A nanobody against a DUF4303 domain-containing protein

The target was a DUF4303 domain-containing protein from Bacteroidota, and the sequence used may represent one domain of it. The binder was a nanobody, numbered here sequentially along its chain. None of the designs was made or assayed, so every structure and binding effect described is a computed prediction.

Target sequence: MDYDSFAKECIVKLTALQKQLSDEFDLNGYANWFYNQATGLLTFSTGEIELNFRFFEVGSFSHKSGTWMWSWHNENTLGNAKETTTQVKDFGTVHNFAKLTEGCFSSDEFEAWEFTAIAAKLTNAIGGYRPVNDEGLKIFLVITEFVDNETAKSIKDKYIECGDHEYRRVAFVCQHLNFTTRVGFEESFETYEGMELSDEDDFQAWCNECEVVRVAEDGWNDNAMEFAKIRVVCEGCYFKMKTLNLESE

Starting nanobody: QVQLVESGGGLAKPGGSLRLSCVATGTISNFHVRGWYRQAPGKDRELVAEIRRSGTTKYADSVKGRFTISRDDAKNAVYLQMSDLKSEDTAVYYCNIRDLKFVFFDLELSDYWGQGTRVTVSS

A model of the two together, with the target as the first chain:
Amino acid sequence: MDYDSFAKECIVKLTALQKQLSDEFDLNGYANWFYNQATGLLTFSTGEIELNFRFFEVGSFSHKSGTWMWSWHNENTLGNAKETTTQVKDFGTVHNFAKLTEGCFSSDEFEAWEFTAIAAKLTNAIGGYRPVNDEGLKIFLVITEFVDNETAKSIKDKYIECGDHEYRRVAFVCQHLNFTTRVGFEESFETYEGMELSDEDDFQAWCNECEVVRVAEDGWNDNAMEFAKIRVVCEGCYFKMKTLNLESE
Amino acid sequence: QVQLVESGGGLAKPGGSLRLSCVATGTISNFHVRGWYRQAPGKDRELVAEIRRSGTTKYADSVKGRFTISRDDAKNAVYLQMSDLKSEDTAVYYCNIRDLKFVFFDLELSDYWGQGTRVTVSS
């Protein structure tokens, strides 16, 4: 299989997929769009009706250095994009396609579209999106699947903006956890900053006094919950509290 | 609407030189590749050289070291300097632009071609 022929076929396929996607969902009728890396959702909206899609970042092109960087190579890439684009690297390894296995190299914007089209083909994406400008980088995205509004709401509800941090995943803490005094930090499971959670898991923590009550009540019954008065914070605040309570002086 | 106008073809002796020019009119996106193709009588059209917006070039094996593609963005032009011409270089040479752009949410790939300019290398 010749690389140049493969790349060309992938671009042609992507243009067909894009038209199919746009026609199927009447995307040209939506004036507003929202792209959110934290939720992994791309939203098209009329103000009353919205459509939501999953997407991932294929890679980025730097205008300053004239270089392409694959998401699987970028240390700052969120986990799903890194894992998903590893499929492209694996394919490149099998076929000796050097441009798919080299993480960062001199390139151009048309070649960035060739890479995007190849990623769309190999991951069975349903379309591409307009490249996003971010601090001198042009970020290339593919759209993987439609997400119904109920599922999209569930995903979006897992994120909060707390005033001190941009959008972060929600976390649940007892009323006694705070930013100034050490009160203990008991968790449902071991956590670390930046870890990725499944949809079924939540960051949950409580102080030592709440743990004494929980054990005495044999779990989180009405009495234990009334004592704890669980509140919502963002992931950033959660780990700030954790760090405070686990520091040695 | 993009239009391409080629010039610089003609008759050359073996070992001679010619310079082909192609000037584009109309709007071309930032996602494009410019190139030269040729078609000899009875043969399929083949790539000769291409140049990307970055300046990166690619050449057919048969012309490496003899032909040089270049671009002048201010004049919206691409050039093919042909040196050490051989009889097998005799063909109609076509300027090409592959242009990829969004029209709202639709992604379009356009191929633009010139009318061609004849190069004859007589032995």

The site on the target was largely helical. Ile11, Leu14, Phe110 and Trp113 formed a nonpolar surface, with the acidic Asp108, Glu109, Glu111 and Glu114 nearby. Another part included the helical Gln18, Leu27 and Asn28 and the strand residues Phe44 and Tyr129. The starting nanobody faced the acidic region with CDR1 and CDR2 and laid CDR3 across the rest. Each design was made from, and compared with, the best one so far, called the template.

The Leu100Asp variant was predicted to be a weaker binder than the template. Leu100, in CDR3, had rested against the target's Ile11, Phe110 and Trp113, and with aspartate there the complex could not be modelled reliably. A carboxylate is costly to remove from water, and these nonpolar neighbors probably offered little in return.

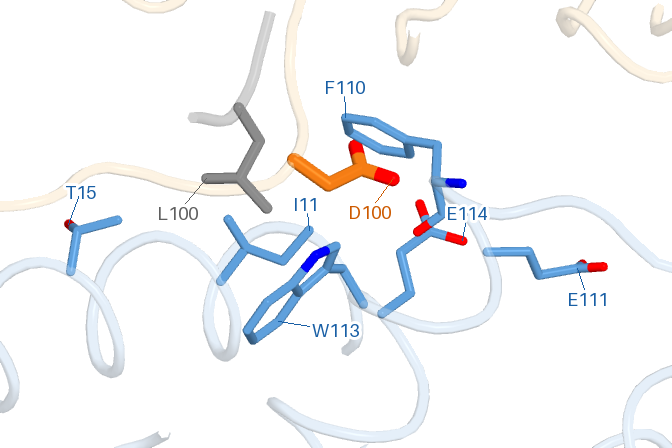
Leu100Asp laid onto the template's pose near target Ile11, Phe110 and Trp113, with the old side chain gray, the new one orange and target residues blue. Dashes in these pictures mark polar contacts in a single prediction; some don't hold up in repeat predictions, and the text doesn't count them.

Leu100Trp with Phe102Asp was expected to lower affinity. The template's Leu100 lay on the nonpolar surface, and its Phe102, also in CDR3, met the target's Trp113, Tyr129 and Arg130. No dependable binding mode emerged for the variant. Tryptophan may have been too bulky, or aspartate ill suited to aromatic neighbors, but the two effects could not be separated.

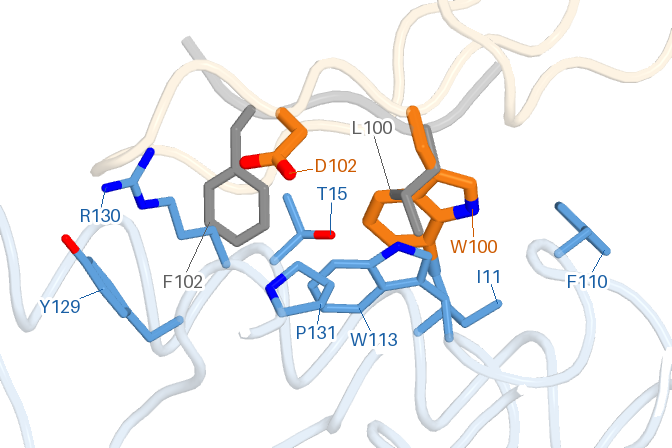
Leu100Trp and Phe102Asp with target Ile11, Phe110, Trp113, Tyr129 and Arg130.

The Leu109Tyr design was, by computation, a worse binder than the template. Leu109 of CDR3 had only grazed the target's Ile11, Val12 and Thr15, and the variant's placement was uncertain. Such light contact did not explain the loss, though a rigid ring may have been hard to accommodate beside the helix.

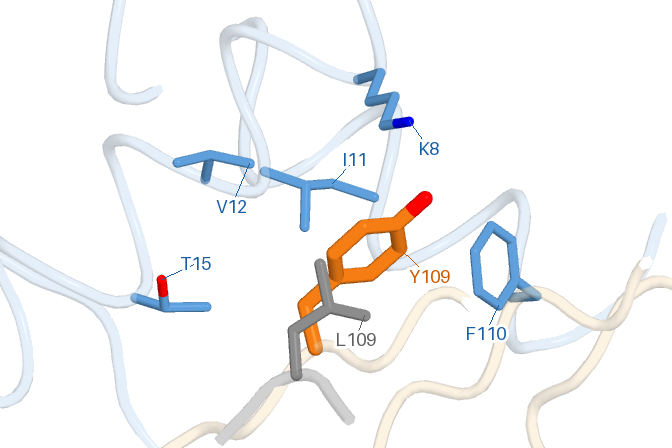
Leu109Tyr with target Ile11, Val12 and Thr15.

With Asn30Phe, predicted binding fell relative to the template. Asn30, in CDR1, had been at the fringe of the interface, just brushing the target's Glu109. The variant found no trustworthy position on the target. An aromatic ring would have had little obvious to gain beside a carboxylate, but the contacts left the cause open.

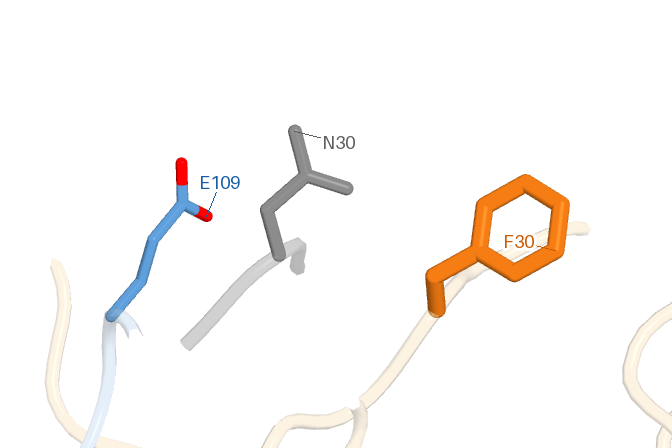
Asn30Phe laid onto the template's pose beside target Glu109.

Carrying Phe105Leu and Leu107Met, the nanobody was modelled as binding more loosely. Phe105 of CDR3 had nestled against the target's Leu27, Asn28, Phe44 and Tyr129 while its backbone hydrogen-bonded to Gln18 and Asn28. The binder's Leu107 had covered Leu14, Thr15, Gln18 and Trp113 of the target. The variant's pose was unresolved. Both replacements were still hydrophobic, which suggested that shape mattered at one or both positions.

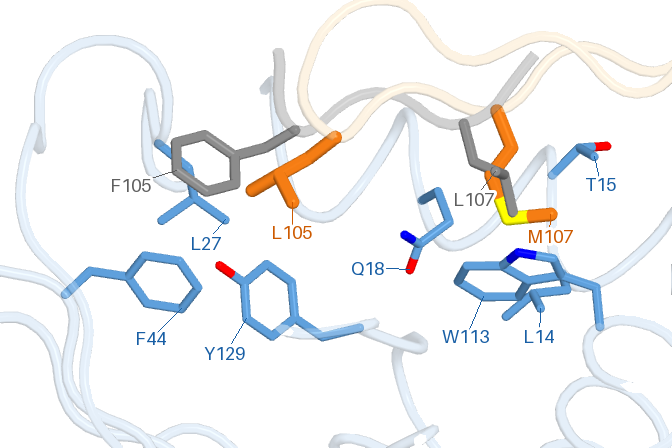
Phe105Leu and Leu107Met with target Leu14, Gln18, Leu27, Phe44, Trp113 and Tyr129.

The Asp106Gly variant, set against the template, was a weaker binder in the prediction. Asp106 of CDR3 had formed a hydrogen bond with the target's Ser22, and the glycine design could not be placed with confidence. Glycine has no side chain to make that bond, and it may also have loosened the loop between the binder's Phe105 and Leu107.

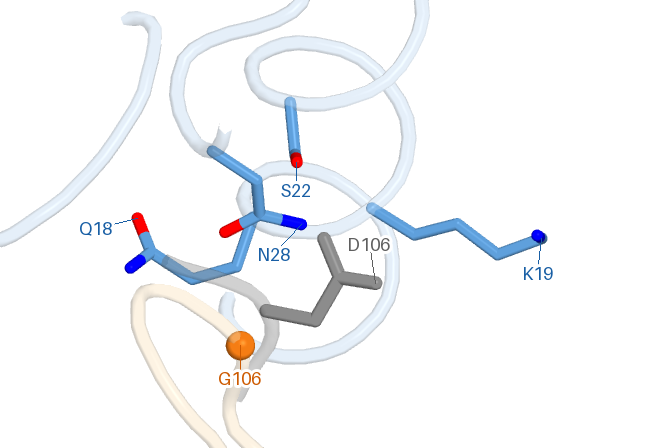
Asp106Gly with target Gln18, Lys19, Ser22 and Asn28.

Leu100Phe was expected to reduce affinity. Where leucine had fitted against the target's Ile11, Phe110 and Trp113, phenylalanine yielded no reliable complex. This mutation stood alone and kept the position nonpolar, so hydrophobicity was apparently not enough. Together with the aspartate and tryptophan designs, it suggested a space matched to leucine in both size and character.

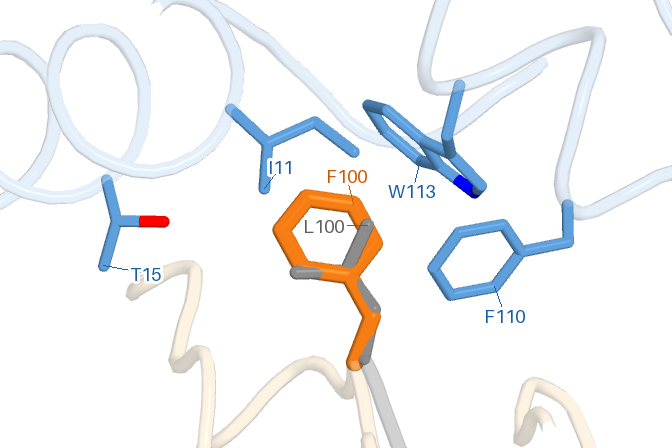
Leu100Phe with target Ile11, Thr15, Phe110 and Trp113.

The Phe31Ile design was computed to be a far better binder than the template. Phe31 of CDR1 had leaned on the target's Glu109 and Trp113, and isoleucine kept these partners while also reaching Phe110. Elsewhere, the binder's Asp106 gained a salt bridge to target Lys19, and its Arg53 lost one to Glu109. The compact, branched side chain probably let the nanobody settle more closely onto the aromatic surface. This design became the template.

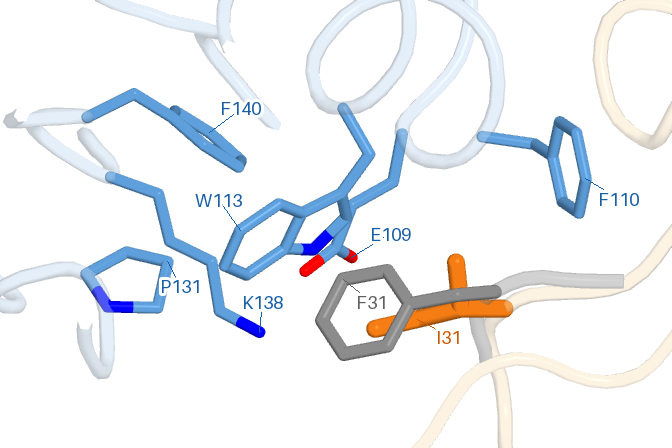
Phe31Ile with target Glu109, Phe110 and Trp113.

With Phe104Gly and Asp106Glu, both in CDR3, predicted binding rose over the template. Position 104 had bonded to the target's Arg130 through its backbone, and glycine did the same, so that bond needed no ring. Asp106 had paired with the target's Lys19 and hydrogen-bonded to Ser22, whereas Glu106 simply lay against Lys19, close to the like-charged Asp23. The binder's Phe105 recovered a backbone hydrogen bond to Asn28 that had lapsed in the template. The changes at 106 did not obviously favor binding, and glycine may have allowed the loop to seat better, but neither mutation was tried alone. Both were carried forward.

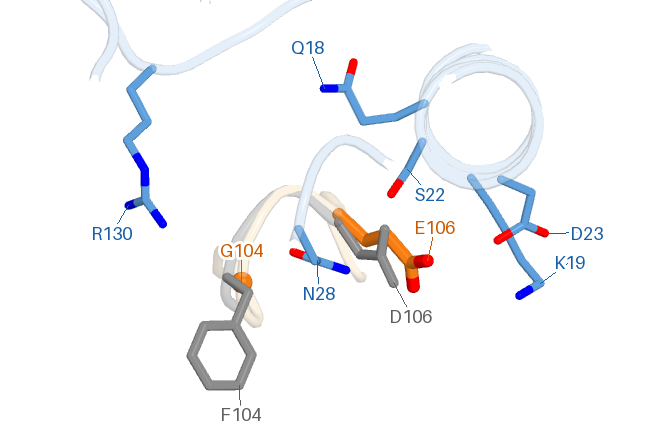
Phe104Gly and Asp106Glu with target Lys19, Ser22, Asp23, Asn28 and Arg130.

Once Arg98Leu and Phe102Val were introduced into CDR3, the nanobody was predicted to bind more tightly. Arg98 had touched the target's Phe110, and leucine met both Phe110 and Lys8, plausibly helped by the removal of a positive charge near that lysine. Val102 kept the contact with Trp113 but gave up those with Tyr129 and Arg130, and the binder's Gly104 lost its bond to Arg130. Meanwhile its Arg52 reached target Glu111, Phe105 reached Ile143, and Glu106 hydrogen-bonded to Ser22. The benefit could be assigned only to the pair, and this design became the template.

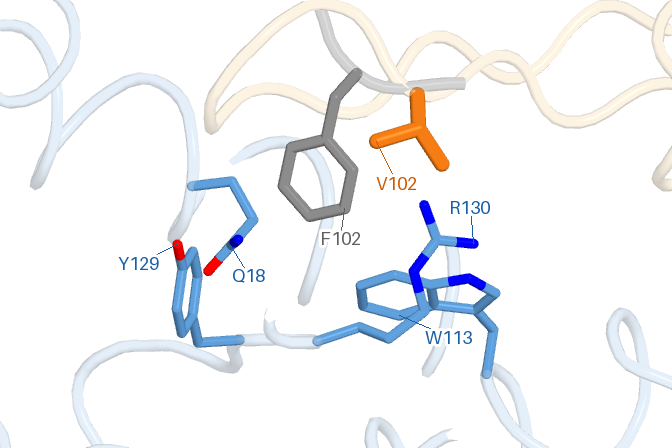
Phe102Val with target Gln18, Trp113, Tyr129 and Arg130.

The Arg52Tyr variant was modelled as a much weaker binder than the template. Arg52 of CDR2, although near the target's positive Lys99, had formed a salt bridge with Asp108 and lain against Asp108 and Glu111. In the variant the nanobody shifted, and tyrosine instead contacted the target's Asp4 and Lys8 and hydrogen-bonded to Ser5. The binder's Glu50 paired with Lys8, Arg53 with Asp108, and Asn30 met Phe110, but Ile31 left Glu109, Phe110 and Trp113. Arginine had probably helped hold the orientation on which that packing depended.

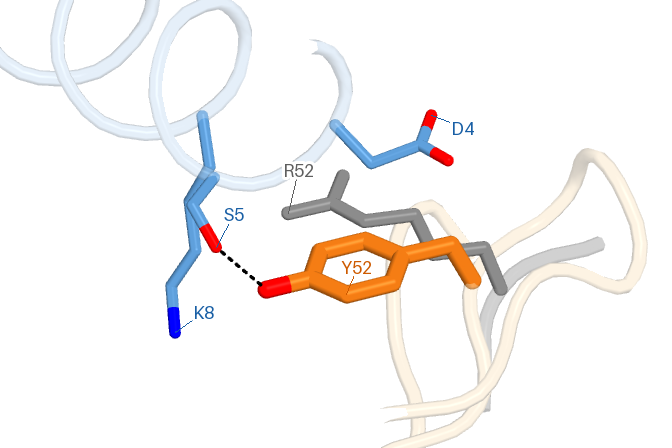
Arg52Tyr with target Asp4, Ser5 and Lys8, the template laid onto the new pose.

Lys101Ile was expected to lower affinity sharply. Neither lysine nor isoleucine at this CDR3 position made a lasting contact with the target, yet the nanobody moved and its Glu106 came away from target Lys19. The contacts did not account for so large a loss. A β-branched residue may have altered the conformation of the loop.

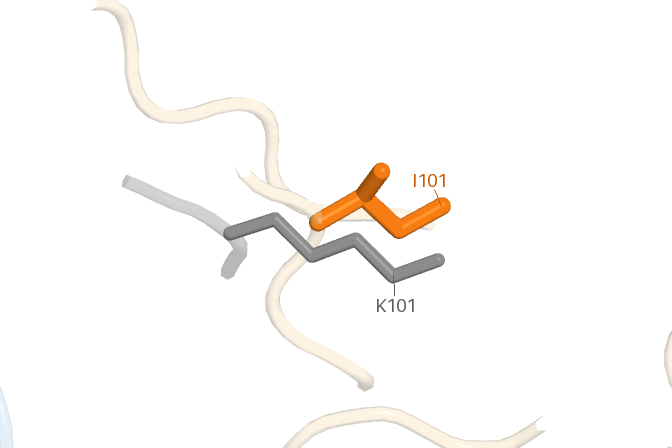
Lys101Ile, the template laid onto the new pose, with no target residue close enough to be drawn.

The design combining Arg52Tyr and Lys101Ile was computed to be a far worse binder than the template. Tyr52 again traded arginine's acidic partners for the target's Asp4 and Lys8, while Ile101 had no steady partner. In the displaced pose, the binder's Asn30, Arg53 and Ser54 found target Phe110, Asp108 and Asp4, respectively, but Ile31 again lost its packing. Neither mutation rescued the other.

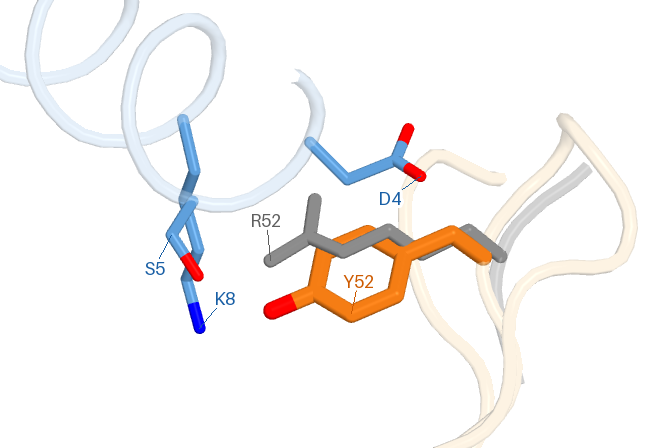
Arg52Tyr in the double variant with target Asp4, Ser5 and Lys8, the template laid onto the new pose.

With Ile31Glu and Arg52Lys, predicted binding dropped below that of the template. Glu31 abandoned the target's Glu109, Phe110 and Trp113 and scarcely reached Asp108. Lys52 remained near target Lys99 without arginine's salt bridge or packing. The binder's His32 replaced Val33 against Phe110, and its Glu50 approached the like-charged Asp4. An acid was probably unwelcome on this acidic and aromatic surface, and lysine may have lacked the reach of arginine, although their shares in the loss were unknown.

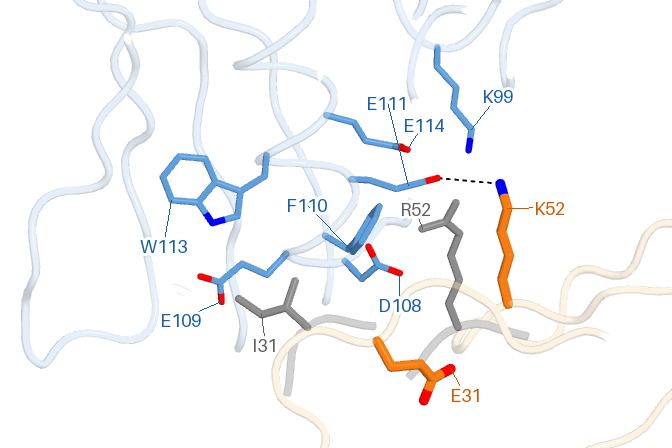
Ile31Glu and Arg52Lys with target Lys99, Asp108, Glu109, Phe110 and Trp113.

The best design overall carried Phe31Ile, Arg98Leu, Phe102Val, Phe104Gly and Asp106Glu. It was predicted to bind far better than the starting nanobody, through a confidently modelled interface.

Final nanobody: QVQLVESGGGLAKPGGSLRLSCVATGTISNIHVRGWYRQAPGKDRELVAEIRRSGTTKYADSVKGRFTISRDDAKNAVYLQMSDLKSEDTAVYYCNILDLKVVGFELELSDYWGQGTRVTVSS

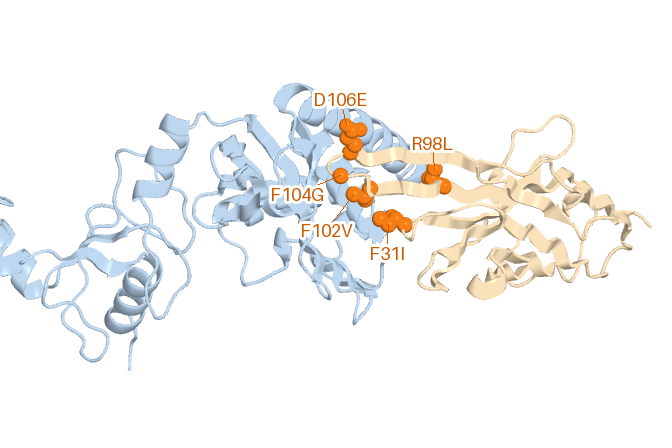
The whole final complex, with the target pale blue, the binder pale orange and side chains that differ from the start as orange spheres.

The predictions favored a binder that covered the target's Ile11, Phe110 and Trp113 with modestly sized aliphatic side chains. Isoleucine at 31 and leucine at 100 had the clearest support, joined by Val33, Leu98 and Val102. The binder's Phe105 filled the region around target Leu21, Leu27, Phe44, Tyr129 and Ile143, with Leu107 alongside on Leu14 and Trp113. Position 104 could be glycine, while 106 appeared to need a side chain able to bond with Ser22. Around this core, the binder's Arg52, Lys58 and Asp111 paired with the target's Asp108, Asp4 and Lys8, respectively. The predictions argued against aromatic replacements at 30, 52, 100 and 109, against acids facing the nonpolar surface, and against replacing Lys101 with isoleucine, even though that residue made no steady contact with the target.